The target is a BrnT family toxin from Methylobacterium.

Target sequence: MGENDHPIWDDPKNNRNINERKIDFADLDAIFDGRFAIVTEYTRHDYGERRFNMLVEIGELILNVTFTKRPPKYRIISARIASRIERRMYHAKSQES

Starting antibody Fv, numbered sequentially along each chain: VH: QVQLQESGPGLVKPSETLSLTCTVSGFSISGRAWHWVRQAPGKGLEWLGVILKGVPPGYNTPFTSRLTISVDTSKNQFSLKLSSVTAADTAVYYCARLRAKEGDHWGQGTLVTVSS VL: EIVLTQSPDFQSVTPKEKVTITCRASQSVGPNLHWYQQKPDQSPKLLIKHASTLLSGIPSRFSGSGSGTDFTLTINSLEAEDAATYYCQQGFDIPWTFGQGTKLEIK

This is the structural model for those sequences.
Amino acid sequence: MGENDHPIWDDPKNNRNINERKIDFADLDAIFDGRFAIVTEYTRHDYGERRFNMLVEIGELILNVTFTKRPPKYRIISARIASRIERRMYHAKSQES
Amino acid sequence: QVQLQESGPGLVKPSETLSLTCTVSGFSISGRAWHWVRQAPGKGLEWLGVILKGVPPGYNTPFTSRLTISVDTSKNQFSLKLSSVTAADTAVYYCARLRAKEGDHWGQGTLVTVSS
Amino acid sequence: EIVLTQSPDFQSVTPKEKVTITCRASQSVGPNLHWYQQKPDQSPKLLIKHASTLLSGIPSRFSGSGSGTDFTLTINSLEAEDAATYYCQQGFDIPWTFGQGTKLEIK
């Protein structure tokens, strides 16, 4: 089990809050609206549902978001402010387009 | 229209905790990033930190041990607590939503004085 | 931490003259450099985002240029209402930082 399989915060409230986020898609439409993002699939999530990682911007804040696809919606599993390395990668890739 | 309003005590004693609340109207706090910025009298702007509901806050480095930013979605508010204050923490404190698609939204600011 | 250094710190200016304020970043911020105006006893106001994009309602006499580490705010014909303190701000990397400010006064 890699570090990406754990939430950034270890509070049970955070886990419940992530699950409840599937209800509030109006605020989350912005990150799934086709904006630039770096998306990768977790190779260690073959025990059940497919999980994805996304580096995406909200208000110039770069987030690292872990989510699953549950058509027609998405379920956010965890979210955190991107690390320095992830922010640099995001900016480097966004400038290539 | 989106409005942000800071509230809290204007006078705090040294070594105590400075506590402020920002009330947001016109927008839900969830799904958006919310910032605190301060300005000591006669000085420049200083970014303190950011919160997005469900995401651990980001803090400016000098404040990581003293600053707590939190959100209360039931009241549509976010808050700042700065512990162990000194006179150097005397400033106007602003809450803000920075770099929204349409621009920024700032509160009007509230002066907090740290004095015996 | 990305340090932003503005120049000059202070300038006393005659109306209708051109004013140039510079901001230098300690490392590249790409286009993620923004300019704010702050008048006495007021909240900061975003003038220009992403180096050169003028916000709605901001007079066209304001313009911005630059990328990477060197940025410029220009006021092409200063008006009395432009007396204020101007800050550059980077949103490229956490922690976000402001320049130290440039105060403009009218002669």

All structures and binding outcomes here were computed, and none was checked by experiment.

The first design combined heavy p.Gly31Glu with light p.Asp93Tyr. In the starting baseline, the glycine grazed target Asp27 and Ile58, while the aspartate formed salt bridges with target Arg84 and Arg87. Together, the changes sharply decreased the binder's predicted affinity. No reliable pose emerged, but losing an acid beside two arginines and adding one near an aspartate could both have hurt.

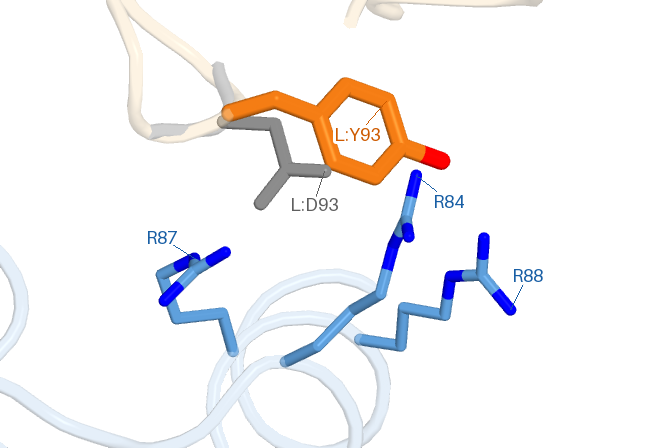
Light p.Asp93Tyr overlaid on the baseline pose, with the old side chain gray, the new one orange, and target Arg84, Arg87 and Arg88 blue. Dashes in these pictures mark polar contacts in a single prediction; some don't hold up in repeat predictions, and the text doesn't count them.

Next came heavy p.Lys53Gln, at a position with no stable target contact, and light p.Asp93Ala, at the same salt-bridging aspartate. The result was a large predicted affinity loss, with no trustworthy binding geometry. Alanine cannot pair with arginine, so I suspect the missing charge, although neither substitution was tested alone.

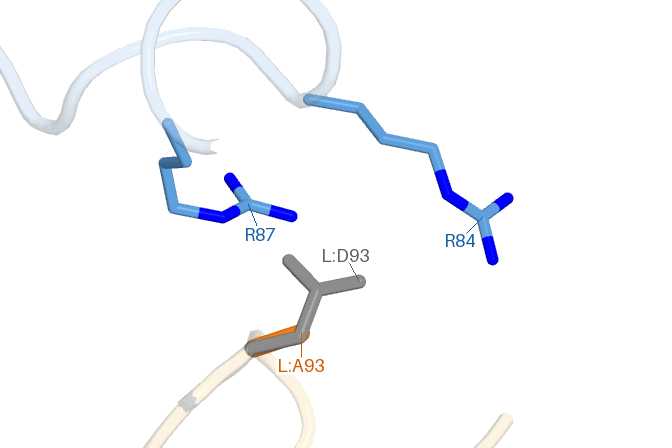
Light p.Asp93Ala on the baseline pose, beside target Arg84 and Arg87.

Light p.Asp93Asn and light p.Ile94Glu changed that aspartate and its neighbor, which lay against target Arg87 and hydrogen-bonded to it through the backbone. This variant was predicted to bind far less tightly than the baseline, and its placement was uncertain. Asparagine keeps aspartate's shape without its charge, and an acid one position along apparently could not compensate.

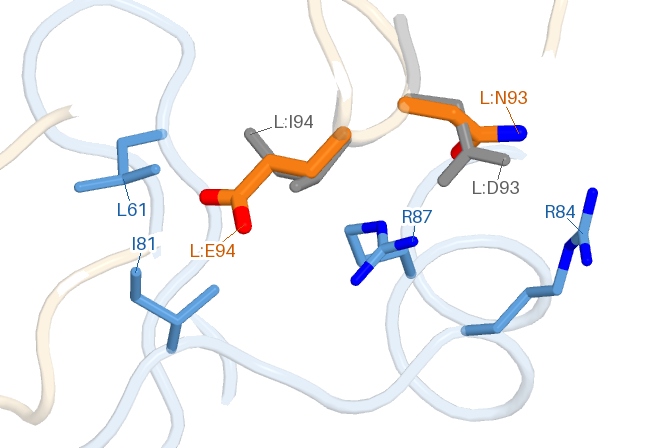
Light p.Asp93Asn and p.Ile94Glu on the baseline pose, with target Leu61, Ile81, Arg84 and Arg87.

Light p.Asn32Asp replaced a residue that brushed target His91, while light p.Ile94Ala shortened the isoleucine resting on target Arg87. The variant probably bound much worse, going by the prediction. Its contacts could not be assigned. Alanine can still make backbone hydrogen bonds, so lost side-chain packing or the added charge seemed likelier causes.

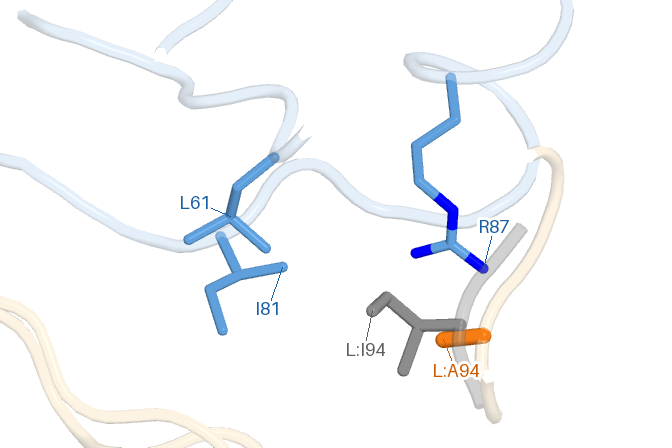
Light p.Ile94Ala on the baseline pose, near target Leu61, Ile81 and Arg87.

Heavy p.Leu52Lys was paired with light p.Gly30Asp. The leucine had nestled against target Ile58 and Leu63, and the glycine had only just reached target Gln95. Honestly, the modelled mutant looked like a big step backward. It had no dependable pose, plausibly because pressing a charged lysine against hydrophobic residues strips away its water without offering a partner.

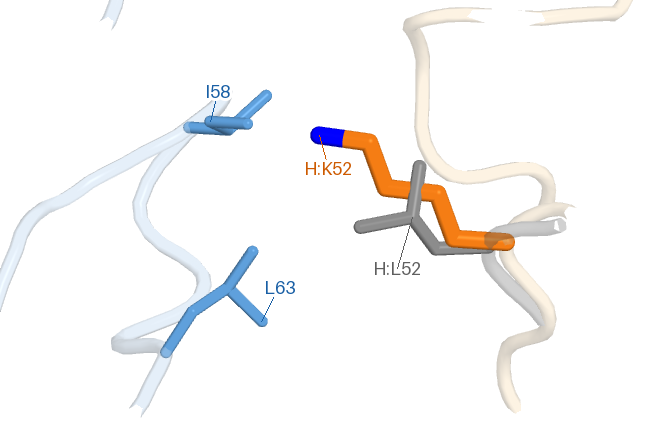
Heavy p.Leu52Lys on the baseline pose, against target Ile58 and Leu63.

Another design carried heavy p.Ser30Tyr and light p.Phe92Gln. The serine had skimmed target Asp27, while the phenylalanine met target His91 through packing and a backbone hydrogen bond. With both substitutions, the binder was expected to bind far less avidly. No clear complex was obtained, leaving crowding by tyrosine and loss of the phenylalanine ring as possible explanations.

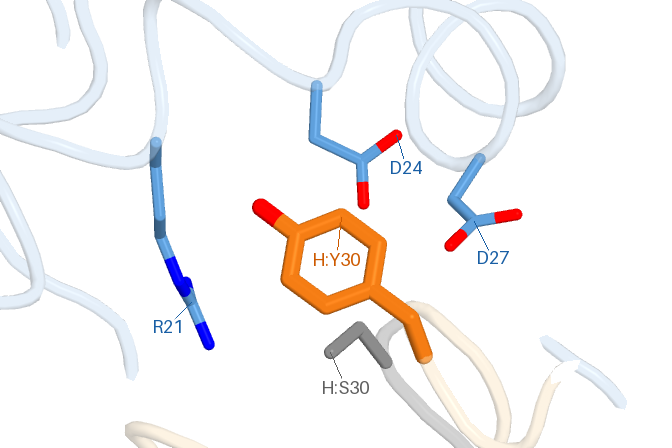
Heavy p.Ser30Tyr on the baseline pose, near target Arg21, Asp24 and Asp27.

Heavy p.Arg32Asn altered a residue without a consistent target partner, and light p.Trp96His altered one that leaned on target Glu60. The pair greatly reduced computed affinity, and the new contacts were uncertain. Histidine is smaller and more polar than tryptophan, so it may have left that space poorly filled.

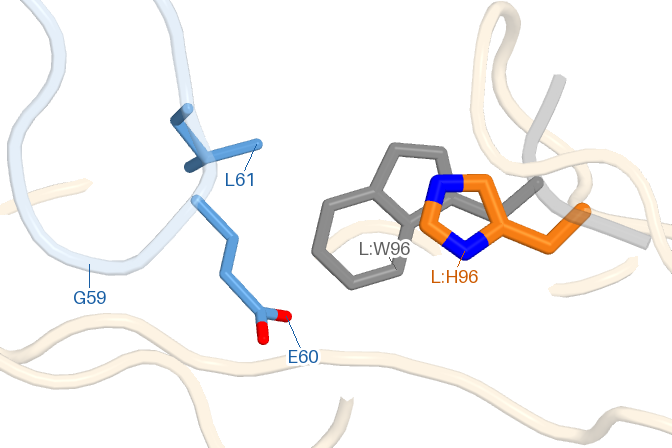
Light p.Trp96His with target Gly59, Glu60 and Leu61.

Heavy p.Ala33Trp and heavy p.Val55Ile enlarged side chains that touched target Leu61 and Arg80, respectively. This gave a steep loss of predicted affinity and no convincing pose. Tryptophan in an alanine's space was the more obvious risk for a clash, though isoleucine's extra carbon could also have mattered.

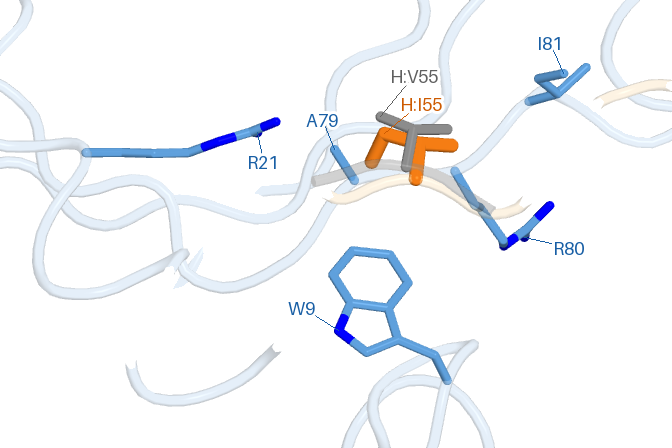
Heavy p.Val55Ile on the baseline pose, near target Ala79, Arg80 and Ile81.

Heavy p.Leu52Ile came with light p.Gly91Ser. The leucine had contacted target Ile58 and Leu63, whereas the glycine scarcely reached target Glu60. This variant was predicted to bind more tightly than the baseline, and both substitutions were carried forward.

Heavy Ile52 kept the same hydrophobic partners, and light Ser91 packed against target Glu60 and hydrogen-bonded to it. Light His50 gained packing with target Glu60, as did light Trp96 with target Leu61, while light Ile94 lost its backbone bond to target Arg87. A small hydroxyl suits a carboxylate and could explain the gain, but the reshaped hydrophobic contact may have contributed.

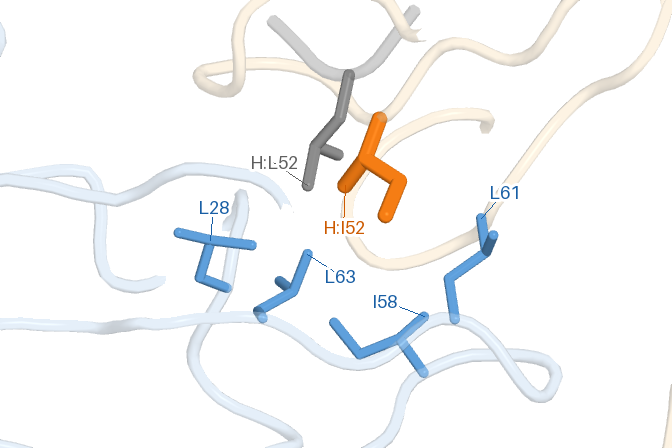
Heavy p.Leu52Ile among target Leu28, Ile58, Leu61 and Leu63.

Heavy p.Ser30Asp and heavy p.Ala33Leu followed. In the new baseline, the serine touched and hydrogen-bonded to target Asp27, and the alanine lightly contacted target Ile58 and Leu61. The variant probably bound far worse, as modelled. Without a credible pose, I could only infer repulsion between the aspartates, too little room for leucine, or both.

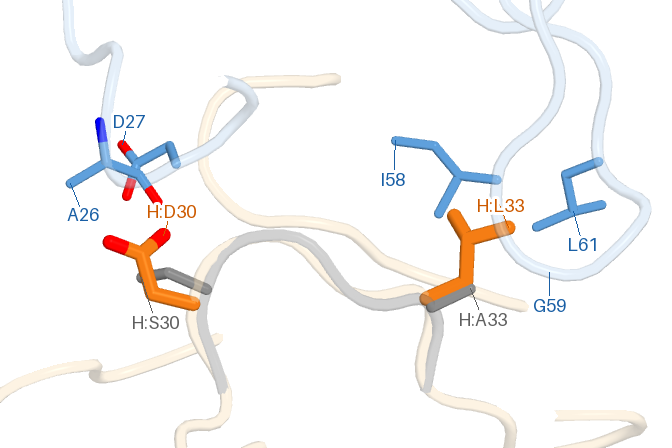
Heavy p.Ser30Asp and p.Ala33Leu on the baseline pose, with target Asp27, Ile58 and Leu61.

Heavy p.Gly31His replaced a glycine bonded backbone to backbone with target Asp27, and heavy p.Val55Met replaced a valine seated against target Leu63, Ala79 and Arg80. Frankly, the prediction looked like a major setback. The binding geometry was unresolved. The loop may have needed glycine's conformational freedom, or methionine may have been too long.

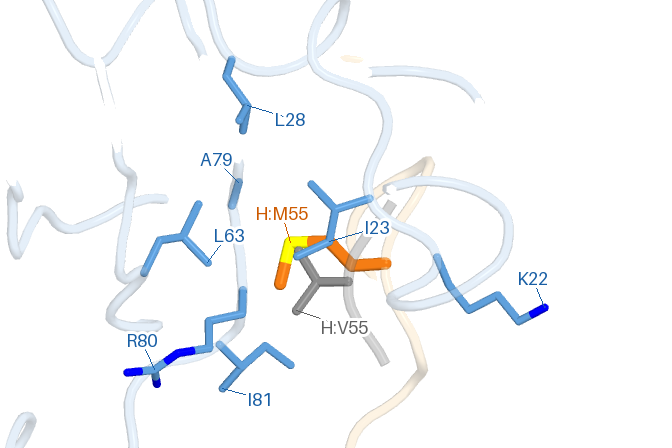
Heavy p.Val55Met with target Leu63, Ala79, Arg80 and Ile81.

Heavy p.Lys53Tyr and light p.Ile94Gly changed residues that now rested on target Asp27 and Arg87, respectively. With these, the binder might well bind much less avidly, according to the prediction. No pose was reliable. Glycine removes the side chain and loosens the backbone, either of which could have unsettled the loop facing target Arg87.

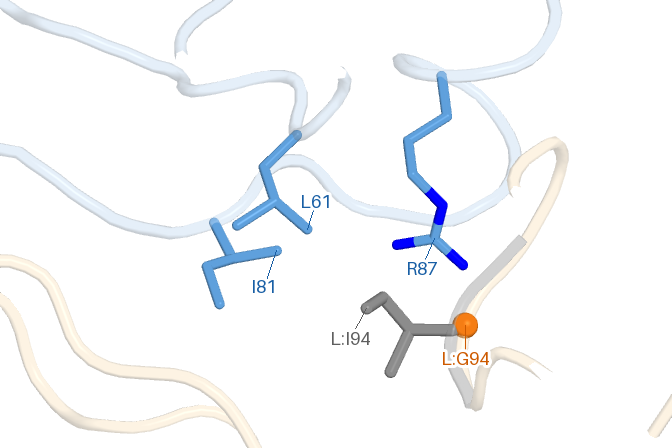
Light p.Ile94Gly on the baseline pose, near target Leu61, Ile81 and Arg87.

Heavy p.Leu98Gly, at a residue in marginal contact with target Gly59, accompanied light p.Ser91Gly, which reverted the serine bonded to target Glu60. The changes strongly decreased predicted affinity and left the pose in doubt. The missing hydroxyl may have mattered, but so might any support the leucine gave its own loop.

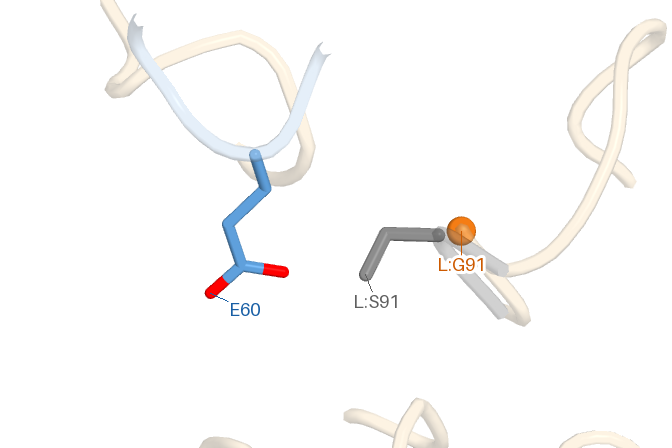
Light p.Ser91Gly on the baseline pose, beside target Glu60.

Heavy p.Lys53Tyr returned alongside heavy p.Arg99Asn. The lysine had lain against target Asp27, and the arginine had packed and formed a salt bridge with target Glu60. The outcome was approximate parity in predicted affinity, so the baseline stayed.

Heavy Tyr53 contacted target Lys22, Ile23 and Asp24, hydrogen-bonding to the backbone of the first two, while heavy Asn99 only grazed target Gly59 and Glu60. Heavy Ile52 reached target Leu61 and light Ile94 regained its backbone bond, but target Glu60 lost a hydrogen bond from light His34 and packing from light His50. Gains and losses may have cancelled. Tolerance of this tyrosine also pointed to light p.Ile94Gly as the likelier problem in their earlier pairing.

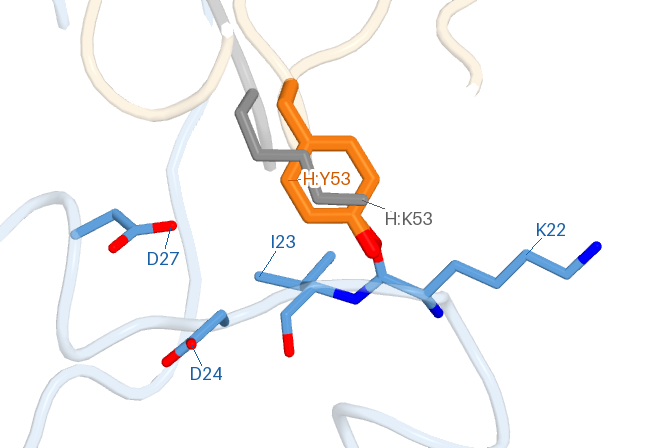
Heavy p.Lys53Tyr with target Lys22, Ile23, Asp24 and Asp27.

Heavy p.Gly31Gln and heavy p.Pro56Tyr replaced the glycine bonded to target Asp27 and a proline at the fringe of target Ala79, Arg80 and Ile81. This variant was computed to bind much less tightly than the baseline, with no settled pose. Both original residues strongly influence backbone shape, so altered loops were a reasonable guess.

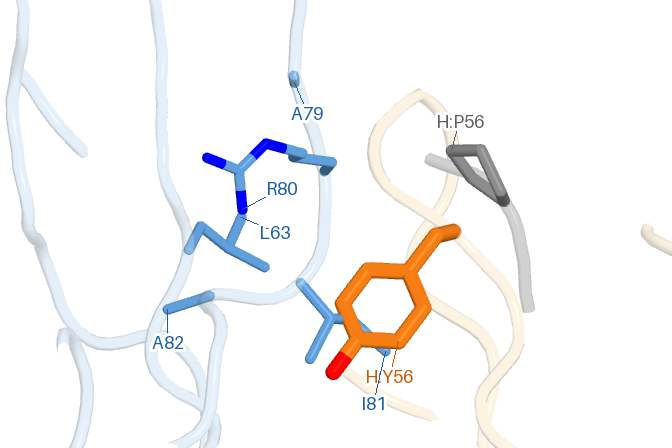
Heavy p.Pro56Tyr on the baseline pose, near target Ala79, Arg80 and Ile81.

Heavy p.Arg99Asp reversed the charge that paired with target Glu60, and light p.Phe92Met replaced the ring lying on target His91. The variant probably bound better, going by the prediction, and became the baseline.

Light Met92 packed against target Arg88 and His91 and made a backbone hydrogen bond to target Arg87. Light Ser28 gained a backbone bond to target Arg88, and heavy Ile52 picked up target Leu61. Heavy Asp99 touched target Gly59 but sat near the like charge of target Glu60, which lost its bond from light His34 and packing from light Ser91. Flexible methionine may have fitted the target's helix well enough to outweigh those costs, though neither substitution was isolated.

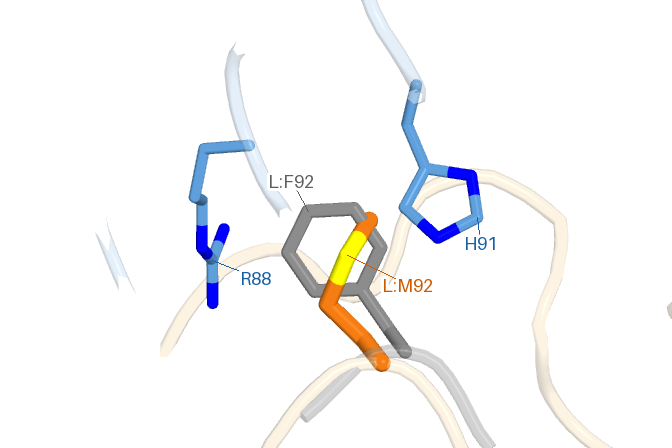
Light p.Phe92Met with target Arg88 and His91.

Heavy p.Pro56Val was combined with light p.Gln27Trp. The proline had brushed target Ala79, Arg80 and Ile81, and the glutamine had hydrogen-bonded to target Arg84. Honestly, this mutant looked like a step backward in predicted binding. The valine only skimmed target Ala79 and Ile81, and the tryptophan made glancing contact with target Arg84 and Arg88. Trading a hydrogen bond for so little packing was a plausible cause.

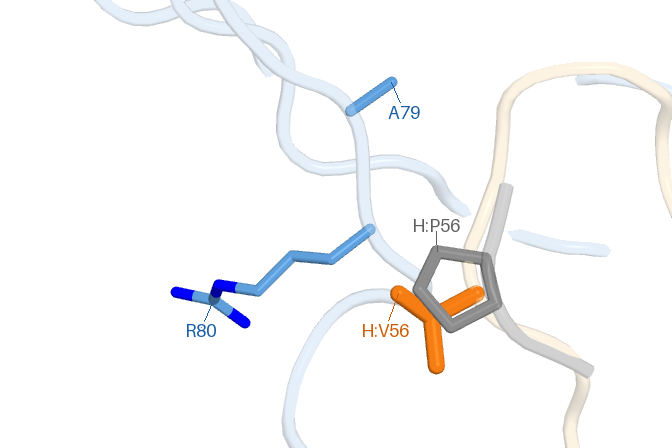
Heavy p.Pro56Val beside target Ala79 and Arg80.

The best design overall carried heavy p.Leu52Ile and p.Arg99Asp with light p.Gly91Ser and p.Phe92Met. It was predicted to bind far better than the start, with a confidently modelled interface.

Its sequence: VH: QVQLQESGPGLVKPSETLSLTCTVSGFSISGRAWHWVRQAPGKGLEWLGVIIKGVPPGYNTPFTSRLTISVDTSKNQFSLKLSSVTAADTAVYYCARLDAKEGDHWGQGTLVTVSS VL: EIVLTQSPDFQSVTPKEKVTITCRASQSVGPNLHWYQQKPDQSPKLLIKHASTLLSGIPSRFSGSGSGTDFTLTINSLEAEDAATYYCQQSMDIPWTFGQGTKLEIK

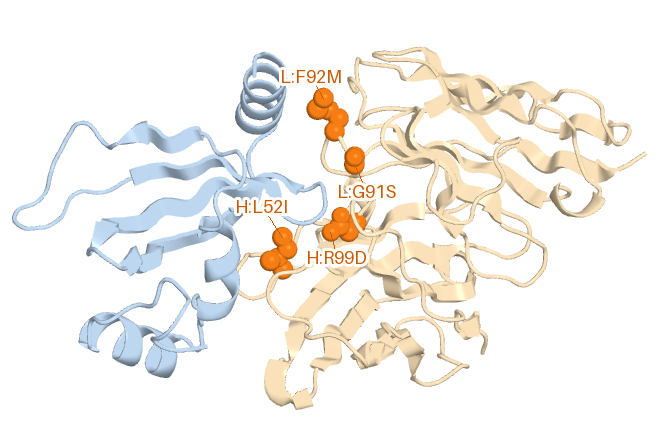
The whole final complex, with the target pale blue, the binder pale orange and side chains differing from the start as orange spheres.

For your own binder, the predictions favored an acid at light 93, where aspartate ended up bridging target Arg84, Arg87 and Arg88. Along that same helix, they favored hydrophobic packing from light Met92 and Ile94, plus a hydrogen-bonding side chain such as light Gln27. Target Glu60 was best served by hydrogen bonds from light His50 and Ser91, with light Trp96 and heavy Ala100 packed alongside. A salt bridge from heavy 99 was dispensable.

On the heavy side, the preferred design used compact aliphatic residues, Val50, Ile52 and Val55, to cover the target patch of Ile58, Leu61, Leu63 and Ala79, and kept small heavy Ser30 and Gly31 near target Asp27. The predictions disfavored designs that neutralized light 93, shrank or charged light 94, put lysine at heavy 52, or enlarged heavy 30, 31, 33 or 55. Every substitution came paired with another, so each of these single-position preferences remains an inference.